The target is a transposon-transfer assisting protein from Bacillota.

Target sequence: MNNVPFTIEEENLICIYHKHDRRRTIAAISDALPDMDADMRPLAEQTIHKLHNITDAAFEETQFTMTLSDAE

Starting nanobody, numbered sequentially: EVQLLESGGGEVQPGGSLRLSCAASGFSLSTSIVSWYRQAPGKQREWVSTIVFSGRTYYAESVKGRFTISRDNAKNTLYLQMSSLRAEDTAVYYCAKARGLSADARDEENYAYWGQGTLVTVKP

Predicted structure:
Amino acid sequence: MNNVPFTIEEENLICIYHKHDRRRTIAAISDALPDMDADMRPLAEQTIHKLHNITDAAFEETQFTMTLSDAE
Amino acid sequence: EVQLLESGGGEVQPGGSLRLSCAASGFSLSTSIVSWYRQAPGKQREWVSTIVFSGRTYYAESVKGRFTISRDNAKNTLYLQMSSLRAEDTAVYYCAKARGLSADARDEENYAYWGQGTLVTVKP
């Protein structure tokens, strides 16, 4: 079992596609893959990989936070 | 293939208004970070405005209160409504899409995809 931390970009992606549970979230991201560009797709694939490597309980306990820096 | 196509530029009198459009294809605006940049003759390209996937908007101090960034997710089109135009607003305006979902939307290095630009000229 791997407890792999998500990067800021991965958390932002999860927040965009979040559903009720881990498997539905994976499905939502996967369904969007064909519409993603060549730079977004590797981010999404890594995020899906990390989601596969955590448990449903770990997913439910995680507060995914959308992080955006303010412009000065 | 990501494509960005600006339109709506032209000549306008000081104090006038223009609305720029950027037709996007190959990605969804609603899940992206997208910006307007501009480049005046002989100057470096400068950041103008950003809209992020959450819908939050940001503006350079020089345009705050005069320009409004917006998008139409159904048409996948980005807009810049420009008002109270001044001679210093004369530039080629570009729309750009960030490479990913990076937190620093002002950093030009985070933008991988650029349109060819549309010219705005504010005549004296």
């Amino acid at each position: 079992m791997n407890n792999v931390p998500f990067t800021i970009e991965e958390e932002n992606l999860i927040c965009i596609y979040h559903k009720h549970d881990r498997r539905r979230t994976i499905a939502a991201i996967s369904d969007a893959l064909p519409d993603m560009d060549a730079d977004m797709r590797p981010l999404a694939e890594q995020t899906i990989h990390k989601l596969h490597n955590i448990t449903d309980a770990a997913f439910e306990e995680t507060q995914f936070t959308m992080t955006l820096s303010d412009a000065e | 293939e990501v494509q960005l196509l600006e339109s709506g530029g032209g000549e306008v009198q000081p104090g006038g208004s223009l609305r720029l459009s950027c037709a996007a294809s190959g990605f969804s605006l609603s899940t992206s970070i997208v910006s307007w940049y501009r480049q005046a003759p002989g100057k470096q390209r400068e950041w103008v405005s950003t809209i992020v996937f959450s819908g939050r908007t940001y503006y350079a101090e020089s345009v705050k209160g005069r320009f409004t960034i917006s998008r139409d997710n159904a048409k996948n089109t980005l807009y810049l409504q420009m008002s109270s135009l001044r001679a210093e607003d004369t530039a080629v305006y570009y729309c750009a899409k960030a490479r990913g979902l990076s937190a620093d939307a002002r950093d030009e290095e985070n933008y991988a995809y650029w349109g060819q630009g549309t010219l705005v000229t504010v005549k004296p």

Every structure and binding outcome here is computed, and none is measured.

When Phe53→Pro + Tyr58→Leu enters the starting design's CDR2, predicted binding declines. Phe53 lies against the target's Asn12, Ile16, Met66 and Leu68, while Tyr58 only grazes Leu68. The variant has no reliable pose, so losing the Phe53 ring is only a plausible cause.

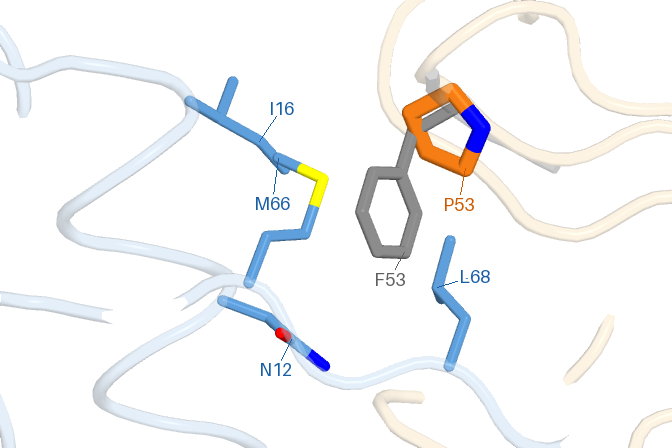
Phe53→Pro on the earlier pose, with the old side chain gray, the new orange, and target Asn12, Ile16, Met66 and Leu68 blue. Only one of the repeated predictions is pictured each time, with dashes for its possible hydrogen bonds; some don't hold up in repeat predictions, and the text doesn't count them.

Computationally, the binder carrying Val52→Tyr binds better than the start and becomes the current lead. In CDR2, valine meets only the target's Leu68. Tyrosine also reaches target Ser69 and hydrogen bonds to its backbone, so its length and polarity probably suit this loop. The binder's Tyr58 settles against Ser69 too.

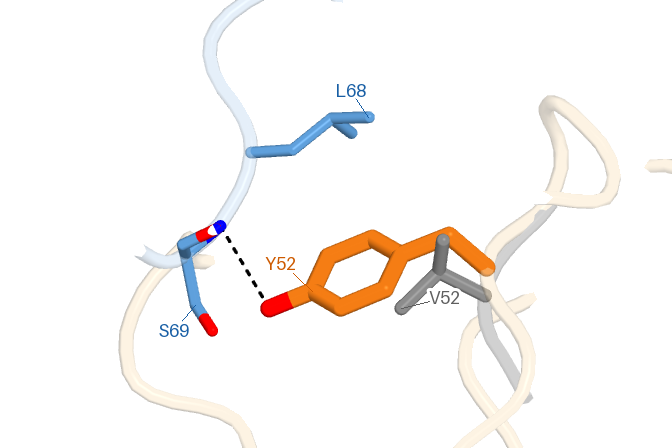
Val52→Tyr beside target Leu68 and Ser69.

Given Phe53→Pro + Tyr58→Leu + Ala103→Pro, the variant is expected to fall far short of the current lead. Ala103 in CDR3 shares a backbone hydrogen bond with target Ser69. Proline, rigid and lacking an amide hydrogen, could disrupt that, but the Phe53 ring is also gone and no dependable pose emerges.

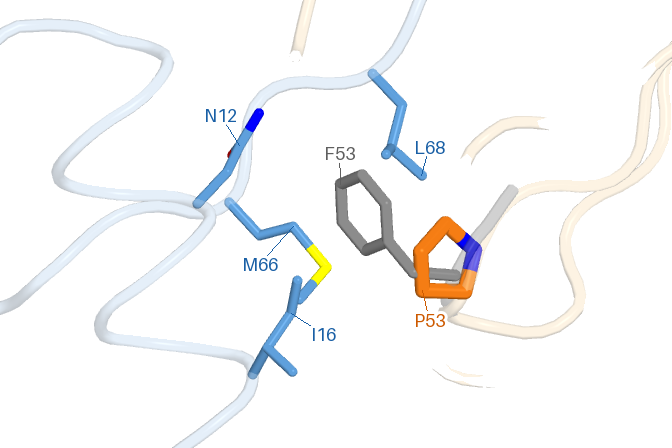
Phe53→Pro on the earlier pose, near target Asn12, Ile16, Met66 and Leu68.

There is reason to expect that Gly100→Leu + Ala103→Gly makes binding much stronger, and both CDR3 edits are kept. Where Gly100 hardly reaches the target, leucine rests against its Glu9, Asp39, Met40 and Leu43, and the binder's Ser102 adds a hydrogen bond to Glu9. Gly103 gives up alanine's contacts with target Thr67 and Leu68 and its bond to Ser69. Filling the space at 100 probably drives the gain, though the edits are not separated.

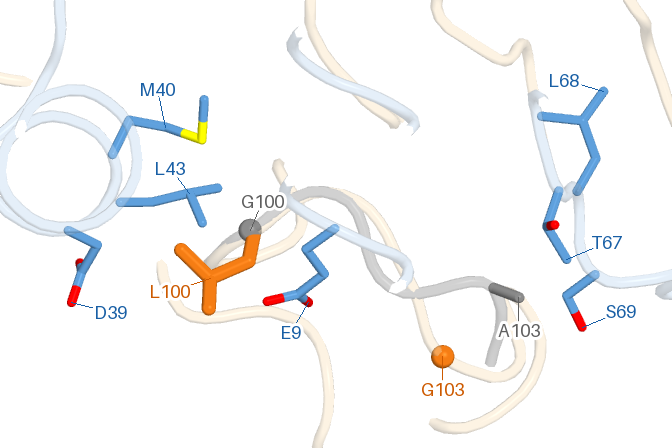
Gly100→Leu + Ala103→Gly among target Glu9, Met40, Leu43, Leu68 and Ser69.

With Phe53→Tyr + Arg99→Lys + Leu101→Ile in the current lead, predicted binding declines sharply. Tyr53 trades packing on target Asn12 for a hydrogen bond. In CDR3, Lys99 lacks arginine's salt bridge to target Asp39, Ile101 misses target Ile16, and Leu100 slips off target Leu43. Isoleucine's earlier branching may fit these helices poorly, but any of the edits could contribute.

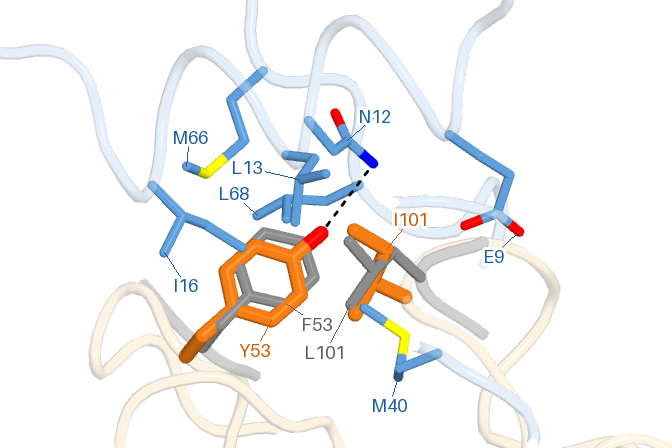
Leu101→Ile + Phe53→Tyr around target Asn12, Leu13, Ile16 and Met66.

Computationally, the binder carrying Thr31→Gly + Ser102→Tyr compares very unfavorably with the current lead. Glycine removes the CDR1 side chain that touches target Ile16, while tyrosine puts a bulky ring where serine hydrogen bonds to target Glu9. Either could hurt, and the variant's placement is too uncertain to say which.

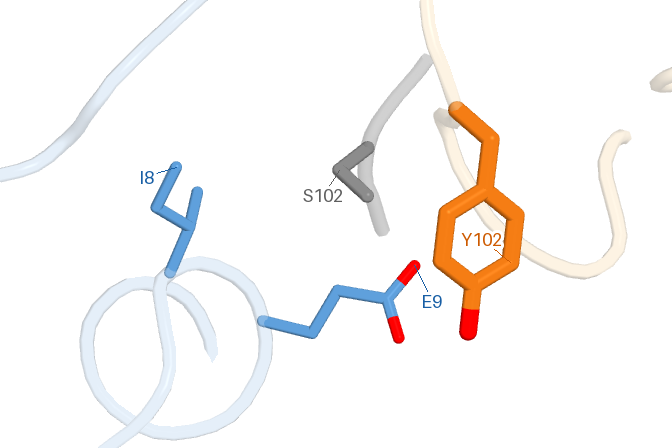
Ser102→Tyr on the earlier pose, beside target Ile8 and Glu9.

Given Arg99→Lys + Leu100→Tyr, the variant is expected to trail the current lead badly. Arg99 pairs with target Asp39, and Leu100 fits against target Met40 and Leu43. A broad, stiff ring may crowd that spot, and lysine may pair less well, though no trustworthy pose confirms either idea.

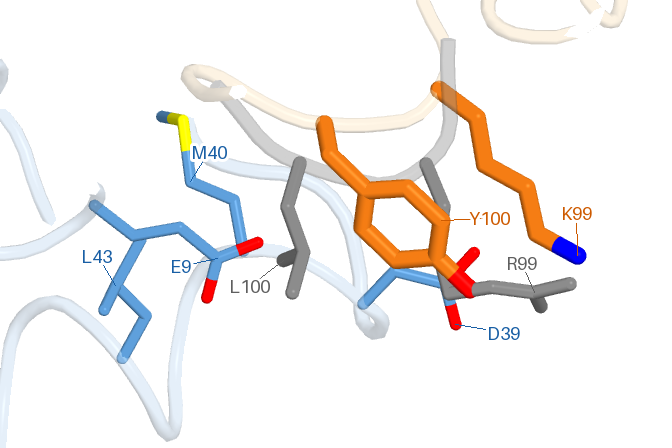
Leu100→Tyr + Arg99→Lys near target Glu9, Asp39, Met40 and Leu43.

There is reason to expect that Tyr58→Leu alone leaves binding about the same, so the current lead stays. Tyrosine now lies along the target's tail, Asp70 to Glu72, and hydrogen bonds to Asp70, whereas leucine just brushes Glu72. Those contacts apparently add little, perhaps because the chain end is mobile.

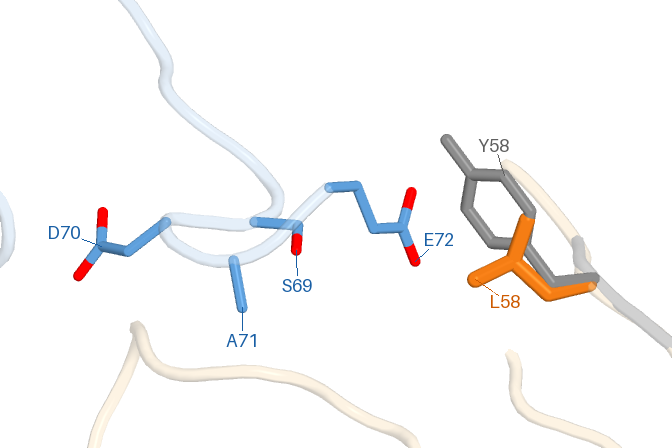
Tyr58→Leu beside target Ser69, Asp70, Ala71 and Glu72.

When Tyr58→Lys + Ser102→Lys is introduced, predicted binding declines. Both lysines sit near acidic target residues, yet neither forms a salt bridge. Lys58 keeps only target Glu72, and Lys102 leans on target Ile8 and Glu9 without serine's hydrogen bonds. Opposite charge nearby seems a poor substitute for well-placed bonds.

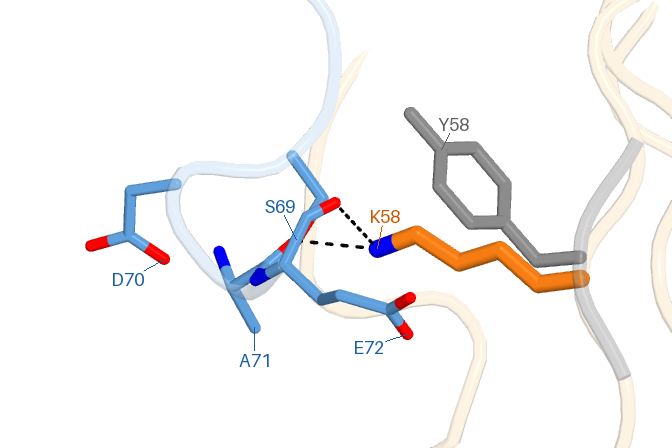
Tyr58→Lys along target residues Ser69 to Glu72.

Computationally, the binder carrying Tyr58→Leu + Asp104→Ser + Ala105→Val compares favorably with the current lead and replaces it. CDR3 positions 104 and 105, previously at the fringe, now engage target Asp70: Ser104 hydrogen bonds to it, and Val105 adds packing and a backbone hydrogen bond. Leu58, Tyr52 and Arg56 of the binder gather around target Ala71. Removing a negative charge plausibly lets the acidic tail approach, although Leu101 loses its backbone bond to target Glu9.

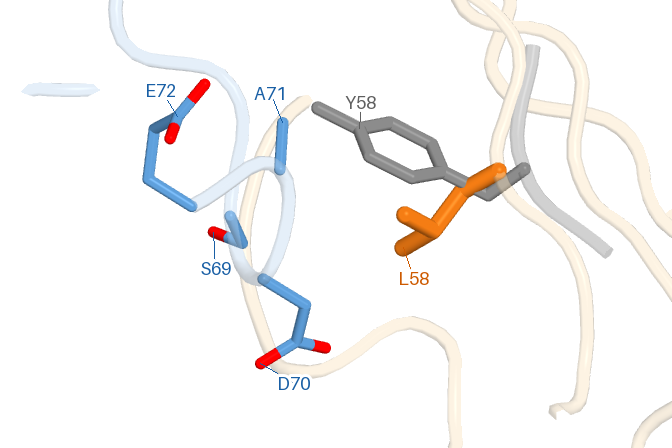
Tyr58→Leu with target Ser69, Asp70, Ala71 and Glu72.

Given Thr31→Leu, the variant is expected to fall short of the current lead. Threonine sits against target Ile16, but the longer leucine meets target Tyr17 instead, and the binder's Tyr113 comes off target Asp37. Extra hydrophobic bulk seems to shift the fit without improving it.

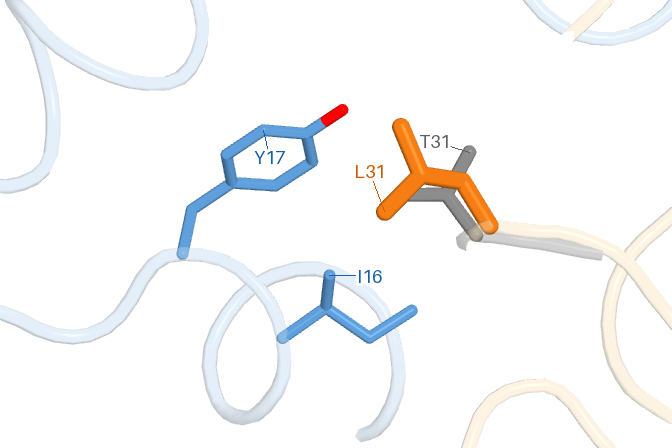
Thr31→Leu beside target Ile16 and Tyr17.

There is reason to expect that Arg56→Tyr + Arg99→Val + Ser104→Asn makes binding much weaker. Arg56 in CDR2 hydrogen bonds to the backbone of target Ala71, Arg99 touches target Asp39, and Ser104 bonds to target Asp70. Losing both arginines near acidic surfaces could be costly, but without a credible pose the cause stays open.

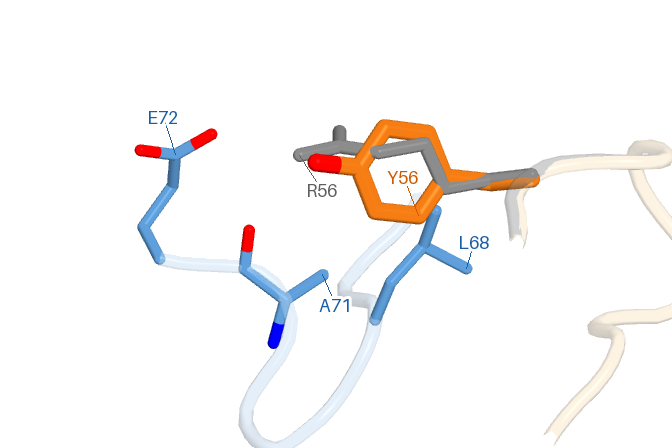
Arg56→Tyr on the earlier pose, near target Leu68, Ala71 and Glu72.

When Leu58→Tyr + Val105→His + Ala112→Lys goes into the current lead, predicted binding declines. Lys112 in CDR3 gains a salt bridge to target Asp39, as does Arg99. However, His105 loses valine's hold on target Asp70, Tyr58 shifts out to target Glu72, and Tyr52 and Arg56 loosen around target Ala71. The losses along the tail appear to outweigh the new charge pairs.

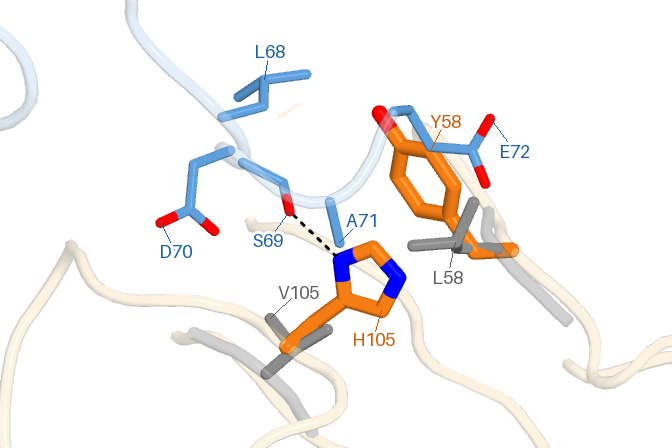
Leu58→Tyr + Val105→His along target residues Leu68 to Glu72.

Computationally, the binder carrying Ser104→Asp binds less well than the current lead. A hydrogen bond to target Asp70 gives way to a like charge beside it, and target Ala71 loses its packing with Tyr52 and its bond from Arg56. This single edit supports serine's share in the earlier gain, with repulsion the likely problem for aspartate.

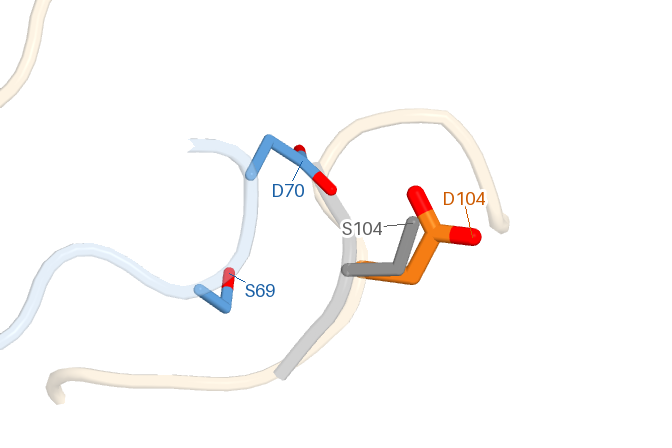
Ser104→Asp beside target Ser69 and Asp70.

Given Phe53→Pro alone, the variant is expected to fall far below the current lead. Phenylalanine spans the target's helix at Asn12 and Ile16 and its loop at Met66 and Leu68. Proline reaches only target Ile16 and Tyr17, and contacts with target Ala71 and Leu43 erode as well. The ring probably helps set the whole pose.

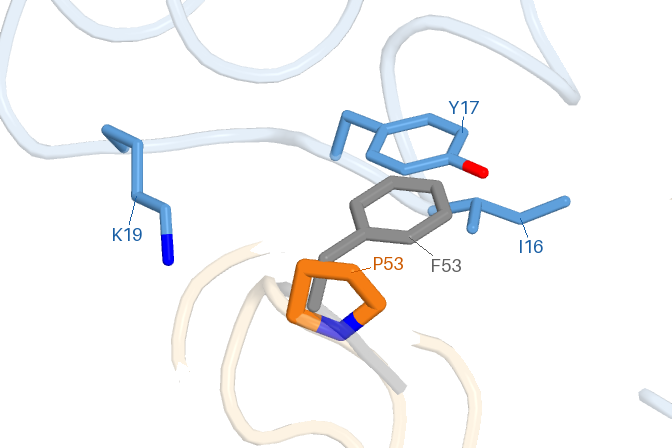
Phe53→Pro with the old binder laid onto the new pose, near target Ile16, Tyr17 and Lys19.

There is reason to expect that Leu100→Glu makes binding far weaker. Glutamate gives up leucine's contacts with target Asp39, Met40 and Leu43 and brings its charge close to target Glu9. Lost hydrophobic packing and repulsion probably act together.

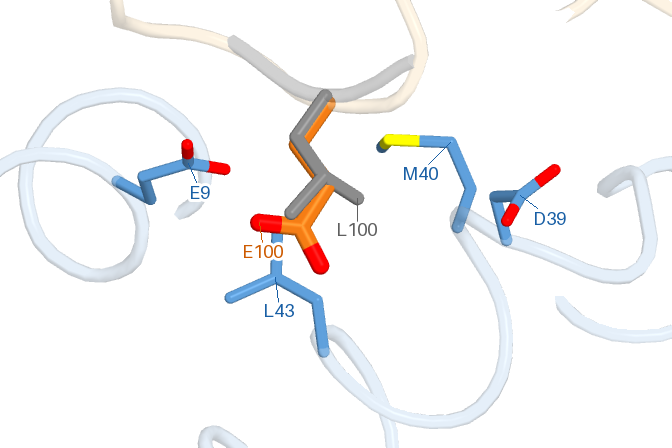
Leu100→Glu among target Glu9, Asp39, Met40 and Leu43.

When Tyr52→Gly + Phe53→Tyr + Ser102→Thr is introduced, predicted binding drops steeply. Gly52 makes no lasting contact where tyrosine held target Leu68, Ser69 and Ala71. Tyr53 hydrogen bonds to target Asn12 but leaves Leu68, and the binder's Leu100 and Leu101 lose target Leu43. Thr102 preserves serine's interactions with target Glu9, making the CDR2 edits the likelier cause.

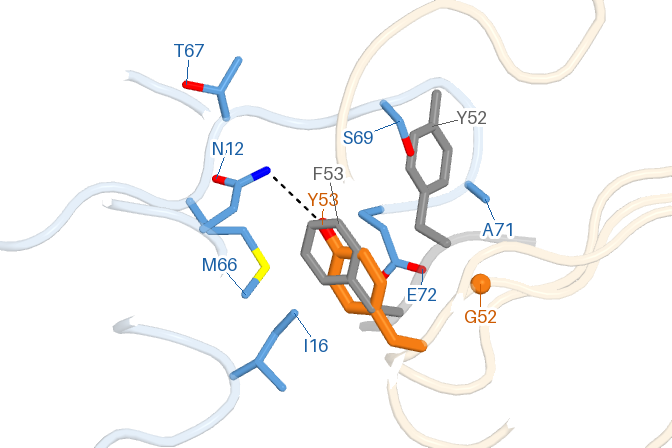
Phe53→Tyr + Tyr52→Gly near target Asn12, Ile16, Met66, Ser69 and Ala71.

The best design overall carries Val52→Tyr + Tyr58→Leu + Gly100→Leu + Ala103→Gly + Asp104→Ser + Ala105→Val and is predicted to bind far better than the start.

Its sequence: EVQLLESGGGEVQPGGSLRLSCAASGFSLSTSIVSWYRQAPGKQREWVSTIYFSGRTLYAESVKGRFTISRDNAKNTLYLQMSSLRAEDTAVYYCAKARLLSGSVRDEENYAYWGQGTLVTVKP

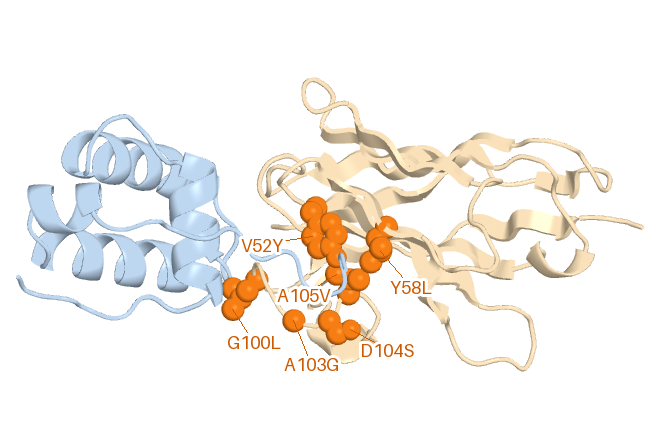
The final complex, with the target pale blue, the binder pale orange and side chains that differ from the start as orange spheres.

Against this target, the predictions favor a hydrophobic core of Leu100 and Leu101 on the helical surface around the target's Met40 and Leu43, with Phe53 bridging helix and loop. Along the target's tail they favor a long aromatic hydrogen bonder at binder position 52, and a small neutral one at 104 beside Val105. Single edits support the choices at 52, 53, 100 and 104, along with compact threonine at 31. The evidence for Leu101, Val105, a small hydroxyl at 102 and arginines at 56 and 99 comes from combined edits, while 58 accepts tyrosine or leucine.

The predictions disfavor acidic side chains facing the target's Glu9 or Asp70, proline at binder position 53 and leucine at 31. Less certainly, they also argue against tyrosine at 53 or 100 and large side chains at 102.